Changing a minibinder against a DUF1801 domain-containing protein

The target was a DUF1801 domain-containing protein from unclassified Cellulomonas.

Target sequence: MAENVEEYLETFEPDVQGILQSVRLAIHRGVPGASEEIHEGVPAILLGDRCAFHFGGTAHDVRLSPVPHFDGPLEADVSRYRADDDAVCFLYTEDVPYELIQHLASAIGAQHLETQQPTV

Starting binder: SPEERRAALRDPRFRPLYERMKAFLREEGDEEGLRRAEEARRQINLRAFFRLFRHLRRLPGSPRSRELADALADLFLRVVEERERRR

In silico complex, binder last:
């Protein structure tokens, strides 16, 4: 079992490893201050002490979850990639939209912080 | 492919950005940053590149360091997308 995200990425074939590293970069570009852990064998992106979402690779795609529903044009851009269990999936065999992933990660992070902070 | 992503890191648009970054790191006296920058340039791999990005992003009180980190990430992701569209 991988103990950190770099070890996790090393378990994949080189093509997939490169895609996952690029996704990782896009996520951190979109979510300043995020940290990483391995939760139940899968990379987790944390804001503070709380997990905002996970990302990982399958045999065919990279998945981010959970991805909430958004109000506005981001949802239109994301909708074609949505899958079961509130996941968003990007096939390795198609163009991976790293700029969209950056914006998606940013939106998840922003919404996560809103739900963490007391309003009263 | 692994070779295509390593080729992306060789894109000549990185050179002036690396020079700006190294000049900044010298001004700050950031020896660790300079070591990471040379490692990223020499090894030409995503792991070293990602570590450099994270180092620059974490420098406290430095909008210029954040700008450089973001410029590195933006350029890399753009170049990768350009190369993948050519396939």
């Amino acid at each position: 079992m991988a103990e950190n995200v770099e070890e996790y990425l090393e378990t994949f074939e080189p093509d997939v490893q490169g895609i996952l590293q690029s996704v990782r970069l896009a996520i951190h570009r979109g979510v300043p201050g995020a940290s990483e852990e391995i939760h139940e064998g899968v990379p987790a992106i944390l804001l503070g002490d709380r997990c905002a979402f996970h990302f990982g690779g399958t045999a065919h795609d990279v998945r981010l979850s959970p991805v909430p529903h958004f109000d506005g044009p981001l949802e239109a851009d994301v909708s074609r990639y949505r899958a079961d269990d509130d996941a968003v999936c990007f096939l390795y065999t198609e163009d991976v939209p790293y700029e969209l992933i950056q914006h998606l990660a940013s939106a998840i992070g922003a919404q996560h912080l809103e739900t963490q902070q007391p309003t009263v | 492919s692994p070779e295509e992503r390593r080729a992306a890191l060789r894109d000549p648009r990185f050179r002036p950005l690396y020079e700006r970054m190294k000049a900044f790191l010298r001004e700050e006296g950031d020896e660790e940053g300079l070591r990471r920058a040379e490692e990223a340039r020499r090894q030409i791999n995503l792991r070293a590149f990602f570590r450099l990005f994270r180092h620059l992003r974490r420098l406290p009180g430095s909008p210029r360091s954040r700008e450089l980190a973001d410029a590195l990430a933006d350029l890399f992701l753009r170049v990768v997308e350009e190369r993948e569209r050519r396939r």

All structures and binding effects described here were computed, not measured in a laboratory.

E84R on the binder sent predicted binding far below that of the starting design, which remained the incumbent. Glu84, on helix 5, had sat near the target's similarly charged Asp95. Arginine offered the opposite charge, yet it only grazed Asp95 and Val96 and formed no salt bridge. Complementary charge apparently counted for little without a good fit.

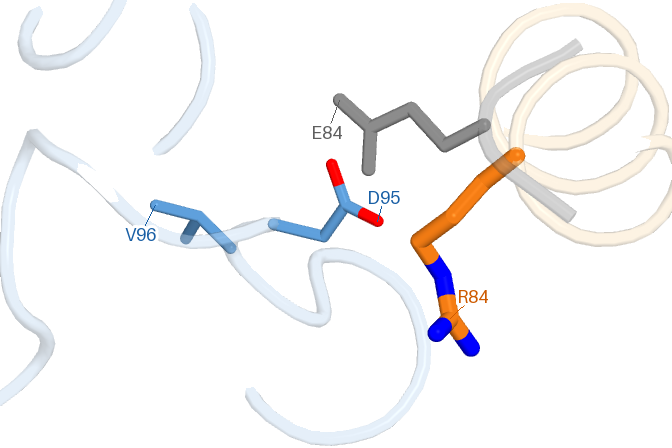
E84R near target Asp95 and Val96, with the old binder laid onto the new pose, the old side chain gray, the new one orange and target residues blue. Throughout, dashed lines are the polar contacts of just the one model drawn; a bond that most other predictions lack is treated as absent in the text.

The F50W variant's affinity was estimated to be higher than the incumbent's, and the change was kept. Phe50, on helix 4, had rested against target Arg24, Leu25 and His28. Tryptophan held those contacts and also reached Gln21. Its broader ring may have covered the target helix more fully, although binder Arg51 lost its salt bridge to target Glu6.

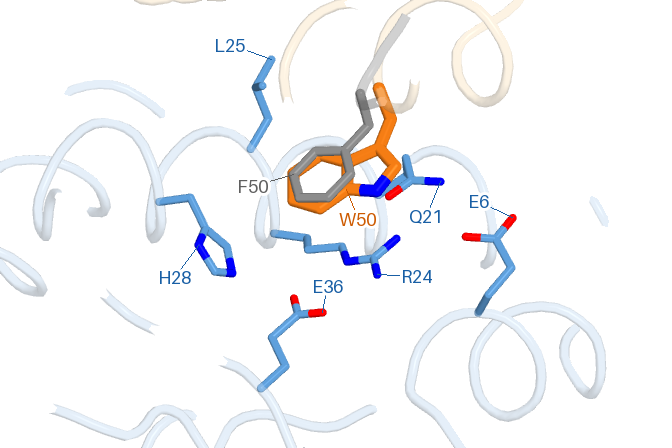
F50W beside target Gln21, Arg24, Leu25 and His28.

With L77G, predicted affinity worsened sharply, so leucine stayed. From helix 5, Leu77 had nestled against target Leu25, Ala26 and Tyr98, whereas the variant could not be placed reliably on the target. Glycine has no side chain to cover such a nonpolar patch and also tends to loosen helices, and either effect could have contributed.

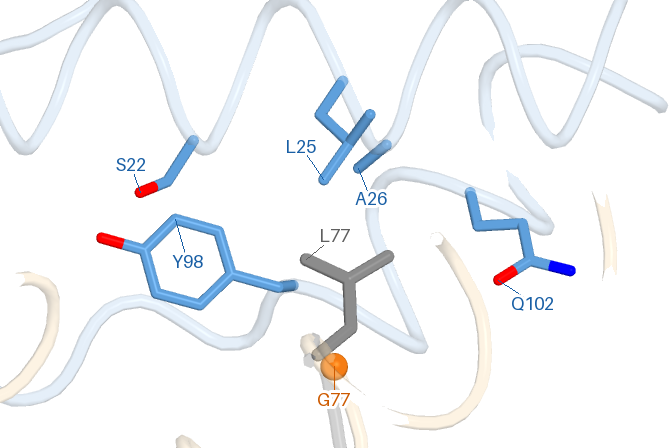
L77G laid onto the earlier design's pose, near target Leu25, Ala26 and Tyr98.

Swapped into the incumbent, A73I impaired modelled binding and was dropped. Both alanine and isoleucine at this helix 5 position touched target Leu25 and Arg29. Elsewhere, binder Trp50 gained contact with target Glu36, but binder Leu77 lost target Leu25, and binder Arg54 lost a hydrogen bond to target His28. The branched side chain may have crowded a spot where alanine already fitted.

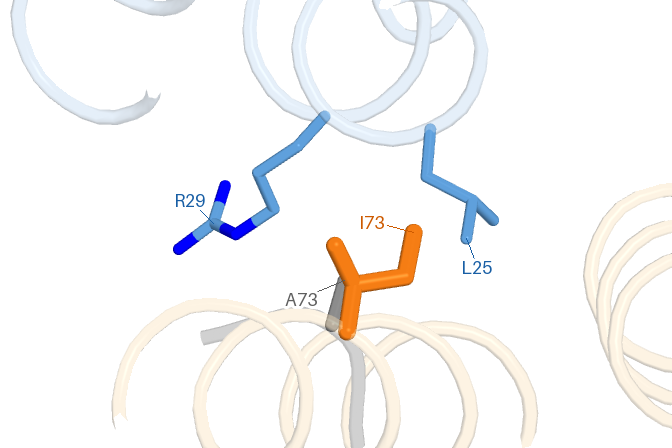
A73I beside target Leu25 and Arg29.

Given F53Y, the binder was expected to bind worse, and the change was discarded. Phe53, on helix 4, had lain against target Leu25 and His28, but tyrosine kept only Leu25. Binder Arg57 lost its hydrogen bond to the His28 backbone, binder Ala73 parted from target Arg29, and binder Arg5 traded a hydrogen bond with target Tyr98 for one with the Asp15 backbone. The added hydroxyl perhaps fitted poorly and shifted the interface.

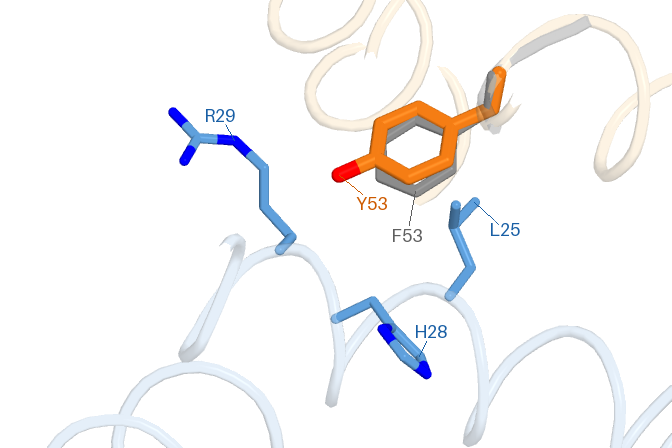
F53Y beside target Leu25, His28 and Arg29.

Binding was computed for I44V, which helped, and this variant became the incumbent. Neither isoleucine nor the smaller valine made lasting contact with the target from this binder loop position, so the contacts did not explain the gain.

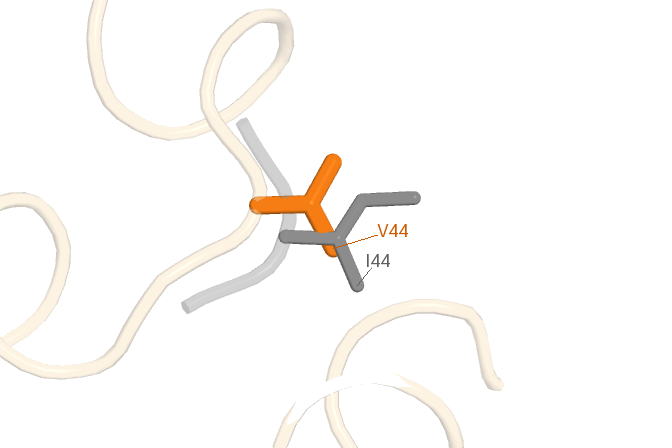
I44V, with no target residue close enough to be drawn.

E84Q on the binder raised predicted binding and was carried forward. Glutamine preserved the contact that Glu84 had with target Asp95 and added a hydrogen bond to the backbone of target Val96. A neutral amide of nearly the same shape probably relieved the repulsion while keeping a fit that the longer arginine had missed.

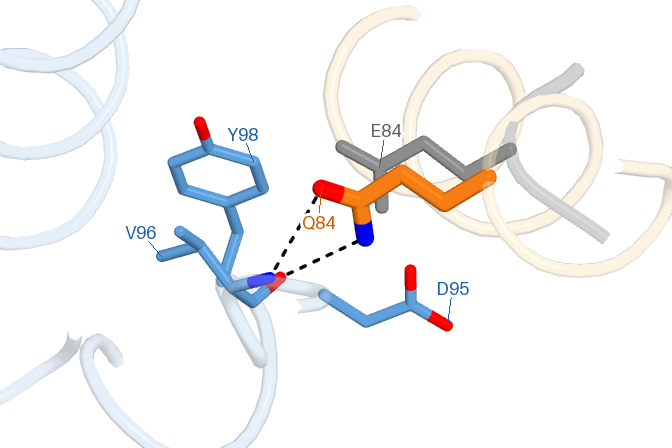
E84Q beside target Asp95, Val96 and Tyr98.

The P2K variant's affinity was estimated to be close to the incumbent's, so proline stayed. Pro2, on helix 1, had leaned on target Pro14 and Asp15. Lysine instead made a backbone hydrogen bond to Asp15, with no salt bridge, while binder Arg5 lost its hydrogen bond to target Ser22. The gain and losses may have roughly cancelled.

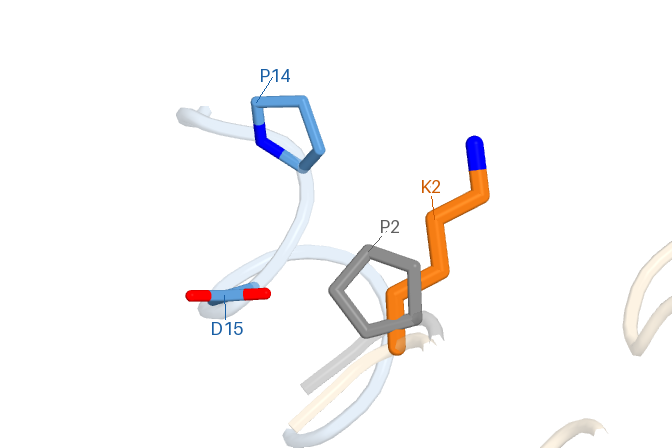
P2K beside target Pro14 and Asp15.

With W50Q+D74E, computed affinity worsened greatly, and neither change was kept. Binder Trp50 had covered target Gln21, Arg24, Leu25 and His28, and Asp74, on helix 5, had formed a salt bridge with target Arg29. No dependable bound structure emerged for the variant. Losing the aromatic surface was a plausible cause, but the longer acid might also have upset the salt bridge, and the effects could not be separated.

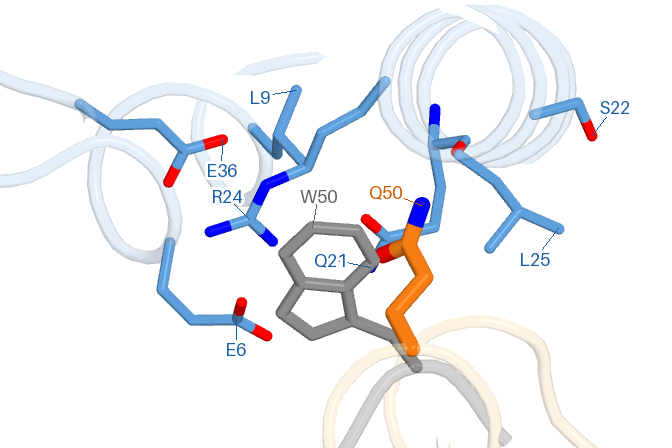
W50Q laid onto the earlier design's pose, near target Gln21, Arg24 and Leu25.

Swapped into the incumbent, R5K+A73D severely impaired predicted binding and was rejected. Arg5, on helix 1, had touched target Gly18 and hydrogen-bonded to Ser22 and Tyr98, while binder Ala73 had sat against target Leu25 and Arg29. The variant's placement was too uncertain to show new contacts. Burying an aspartate beside leucine could have been costly even with an arginine nearby, and lysine might not have sustained the hydrogen bonds, but neither change was tested alone.

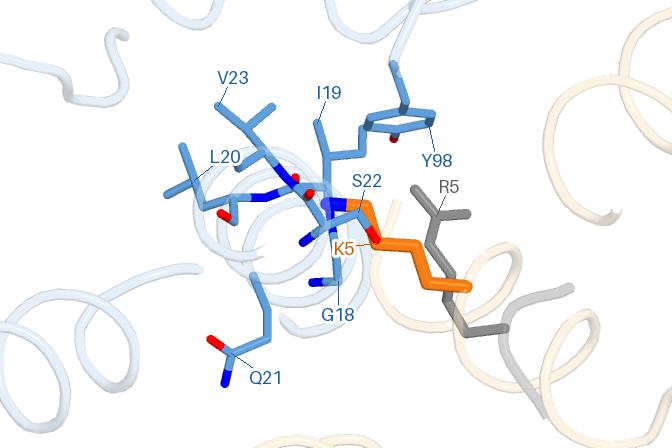
R5K laid onto the earlier design's pose, near target Gly18, Ser22 and Tyr98.

Given F76L, the binder was expected to bind much as before, and the incumbent stood. Leucine met target Leu25 from helix 5, as Phe76 had, suggesting that this contact did not require a ring. Binder Phe49 lost Leu25 and binder Leu77 gained target Ser22. Binder Arg5 exchanged its hydrogen bonds to target Ser22 and Tyr98 for a salt bridge with Asp15 and a hydrogen bond to that residue's backbone.

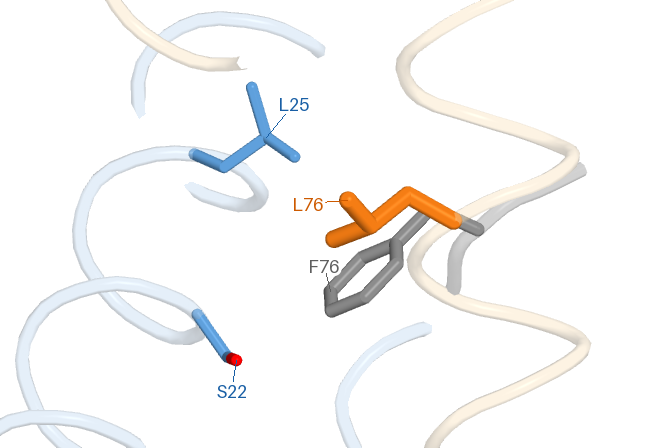
F76L beside target Ser22 and Leu25.

Binding was modelled for F49A, which made little difference and was not adopted. Phe49, on helix 4, had touched target Leu25, whereas alanine had no consistent partner. Binder Leu46 meanwhile shifted from target Gly18 to Ser22. The ring was probably dispensable because other binder side chains still surrounded Leu25.

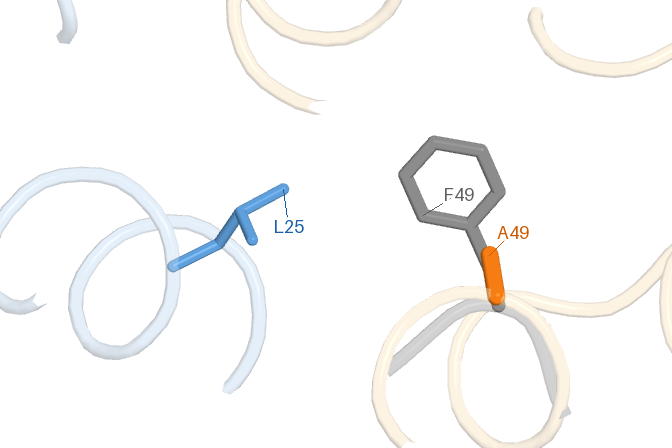
F49A near target Leu25.

With R47K, predicted affinity was roughly maintained, and arginine stayed. Arg47, on helix 4, had formed salt bridges with target Glu6 and Glu10. Lysine kept the bridge to Glu10 and still touched Glu6, so either positive side chain seemed adequate for this acidic patch.

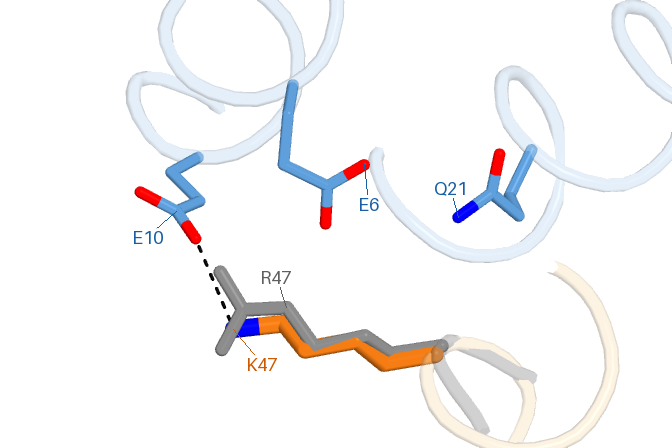
R47K beside target Glu6, Glu10 and Gln21.

Swapped into the incumbent, R54V scarcely altered computed binding and was left out. Arg54, on helix 4, had hydrogen-bonded to target His28, while valine made no persistent contact. That bond apparently contributed little, as often happens when water can satisfy the same polar groups.

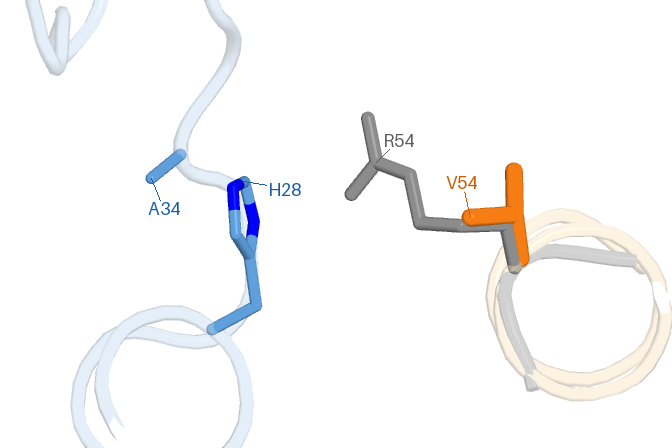
R54V near target His28 and Ala34.

Given R5H+W50F, the binder was expected to bind about equally well, and the incumbent remained. His5 lost arginine's hydrogen bond to target Ser22 but kept the one to Tyr98, and it lay against Gly18, Ile19 and Tyr98. Phe50 gave up target Gln21. Binder Arg54 and Arg57 lost their hydrogen bonds to target His28, Arg54 neared the similarly charged target Arg24, and binder Phe76 reached Ser22. Since phenylalanine had earlier fared worse than tryptophan, better packing by histidine may have offset the reversal.

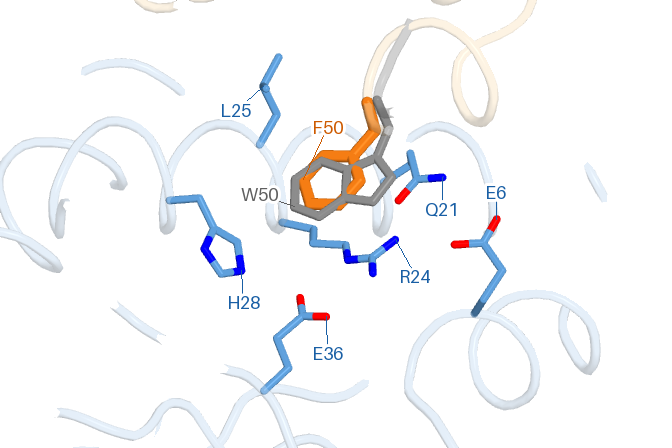
W50F beside target Gln21, Arg24, Leu25 and His28.

Binding was computed for R5F+V80L, which helped, and both changes entered the incumbent. Phe5 gave up arginine's hydrogen bonds to target Ser22 and Tyr98 but settled against Ile19 as well as Gly18. On helix 5, Leu80 touched target Tyr98 as valine had, while binder Leu77 lost contact with target Leu25. Extra nonpolar surface could have helped at either site, so the credit belonged to the pair.

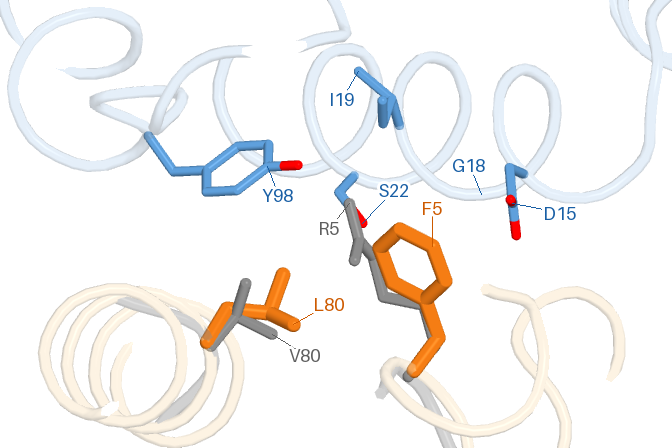
R5F+V80L beside target Gly18, Ile19 and Tyr98.

P2Y+F5Q on the binder left predicted binding about level, and the pair was not kept. Tyr2 traded proline's contacts with target Pro14 and Asp15 for contacts with Gln17 and Gly18, including a hydrogen bond to Gln17. Gln5 lost target Ile19 but still touched Gly18 and hydrogen-bonded to its backbone, while binder Leu46 drew away from Gly18. The new interactions may have made up for the lost packing.

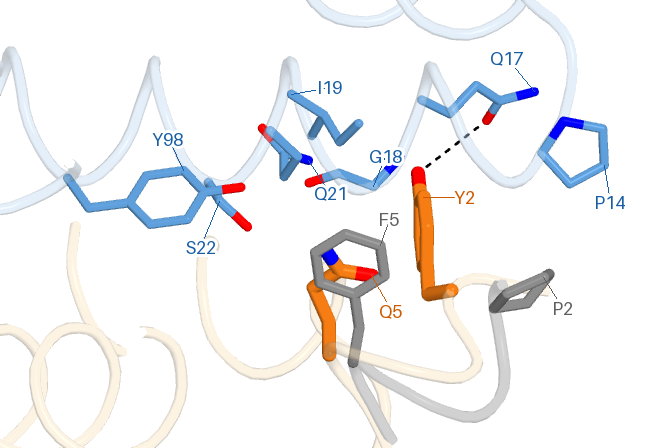
P2Y+F5Q beside target Pro14, Gln17, Gly18 and Ile19.

The best design overall carried R5F+I44V+F50W+V80L+E84Q. It was predicted to bind far better than the starting design, and its interface was modelled with confidence.

Final binder: SPEEFRAALRDPRFRPLYERMKAFLREEGDEEGLRRAEEARRQVNLRAFWRLFRHLRRLPGSPRSRELADALADLFLRVLEERQRRR

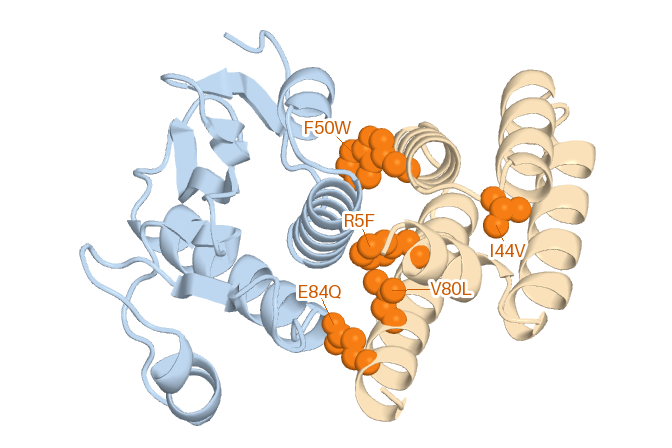
The whole final complex, with the target pale blue, the binder pale orange and the side chains that differ from the start as orange spheres.

Taken together, the predictions favored a binder whose helices 4 and 5 laid nonpolar side chains over target Leu25, Ala26, His28 and Tyr98. Among the binder residues tried, they preferred a broad tryptophan at 50, phenylalanine at 53, a small alanine at 73 and leucine at 77. Phenylalanine at 5 and leucine at 80 were favored as a pair, and valine at 44 for reasons the contacts did not reveal.

Around this core, the predictions favored neutral glutamine at binder position 84, beside target Asp95 and Val96, and accepted arginine or lysine at 47, facing target Glu6 and Glu10. The best design also retained salt bridges from binder Asp70 and Asp74 to target Arg29, and hydrogen bonds from binder Glu81 to the backbone of target Tyr98 and Glu99, though none of these was tested alone. Binder positions 2, 49, 54 and 76 tolerated the changes tried. The predictions argued against glycine at 77, branched bulk at 73, a hydroxyl on the ring at 53 and arginine at 84, as well as the pairs W50Q+D74E and R5K+A73D, each of which put a polar or charged side chain at a position facing target Leu25.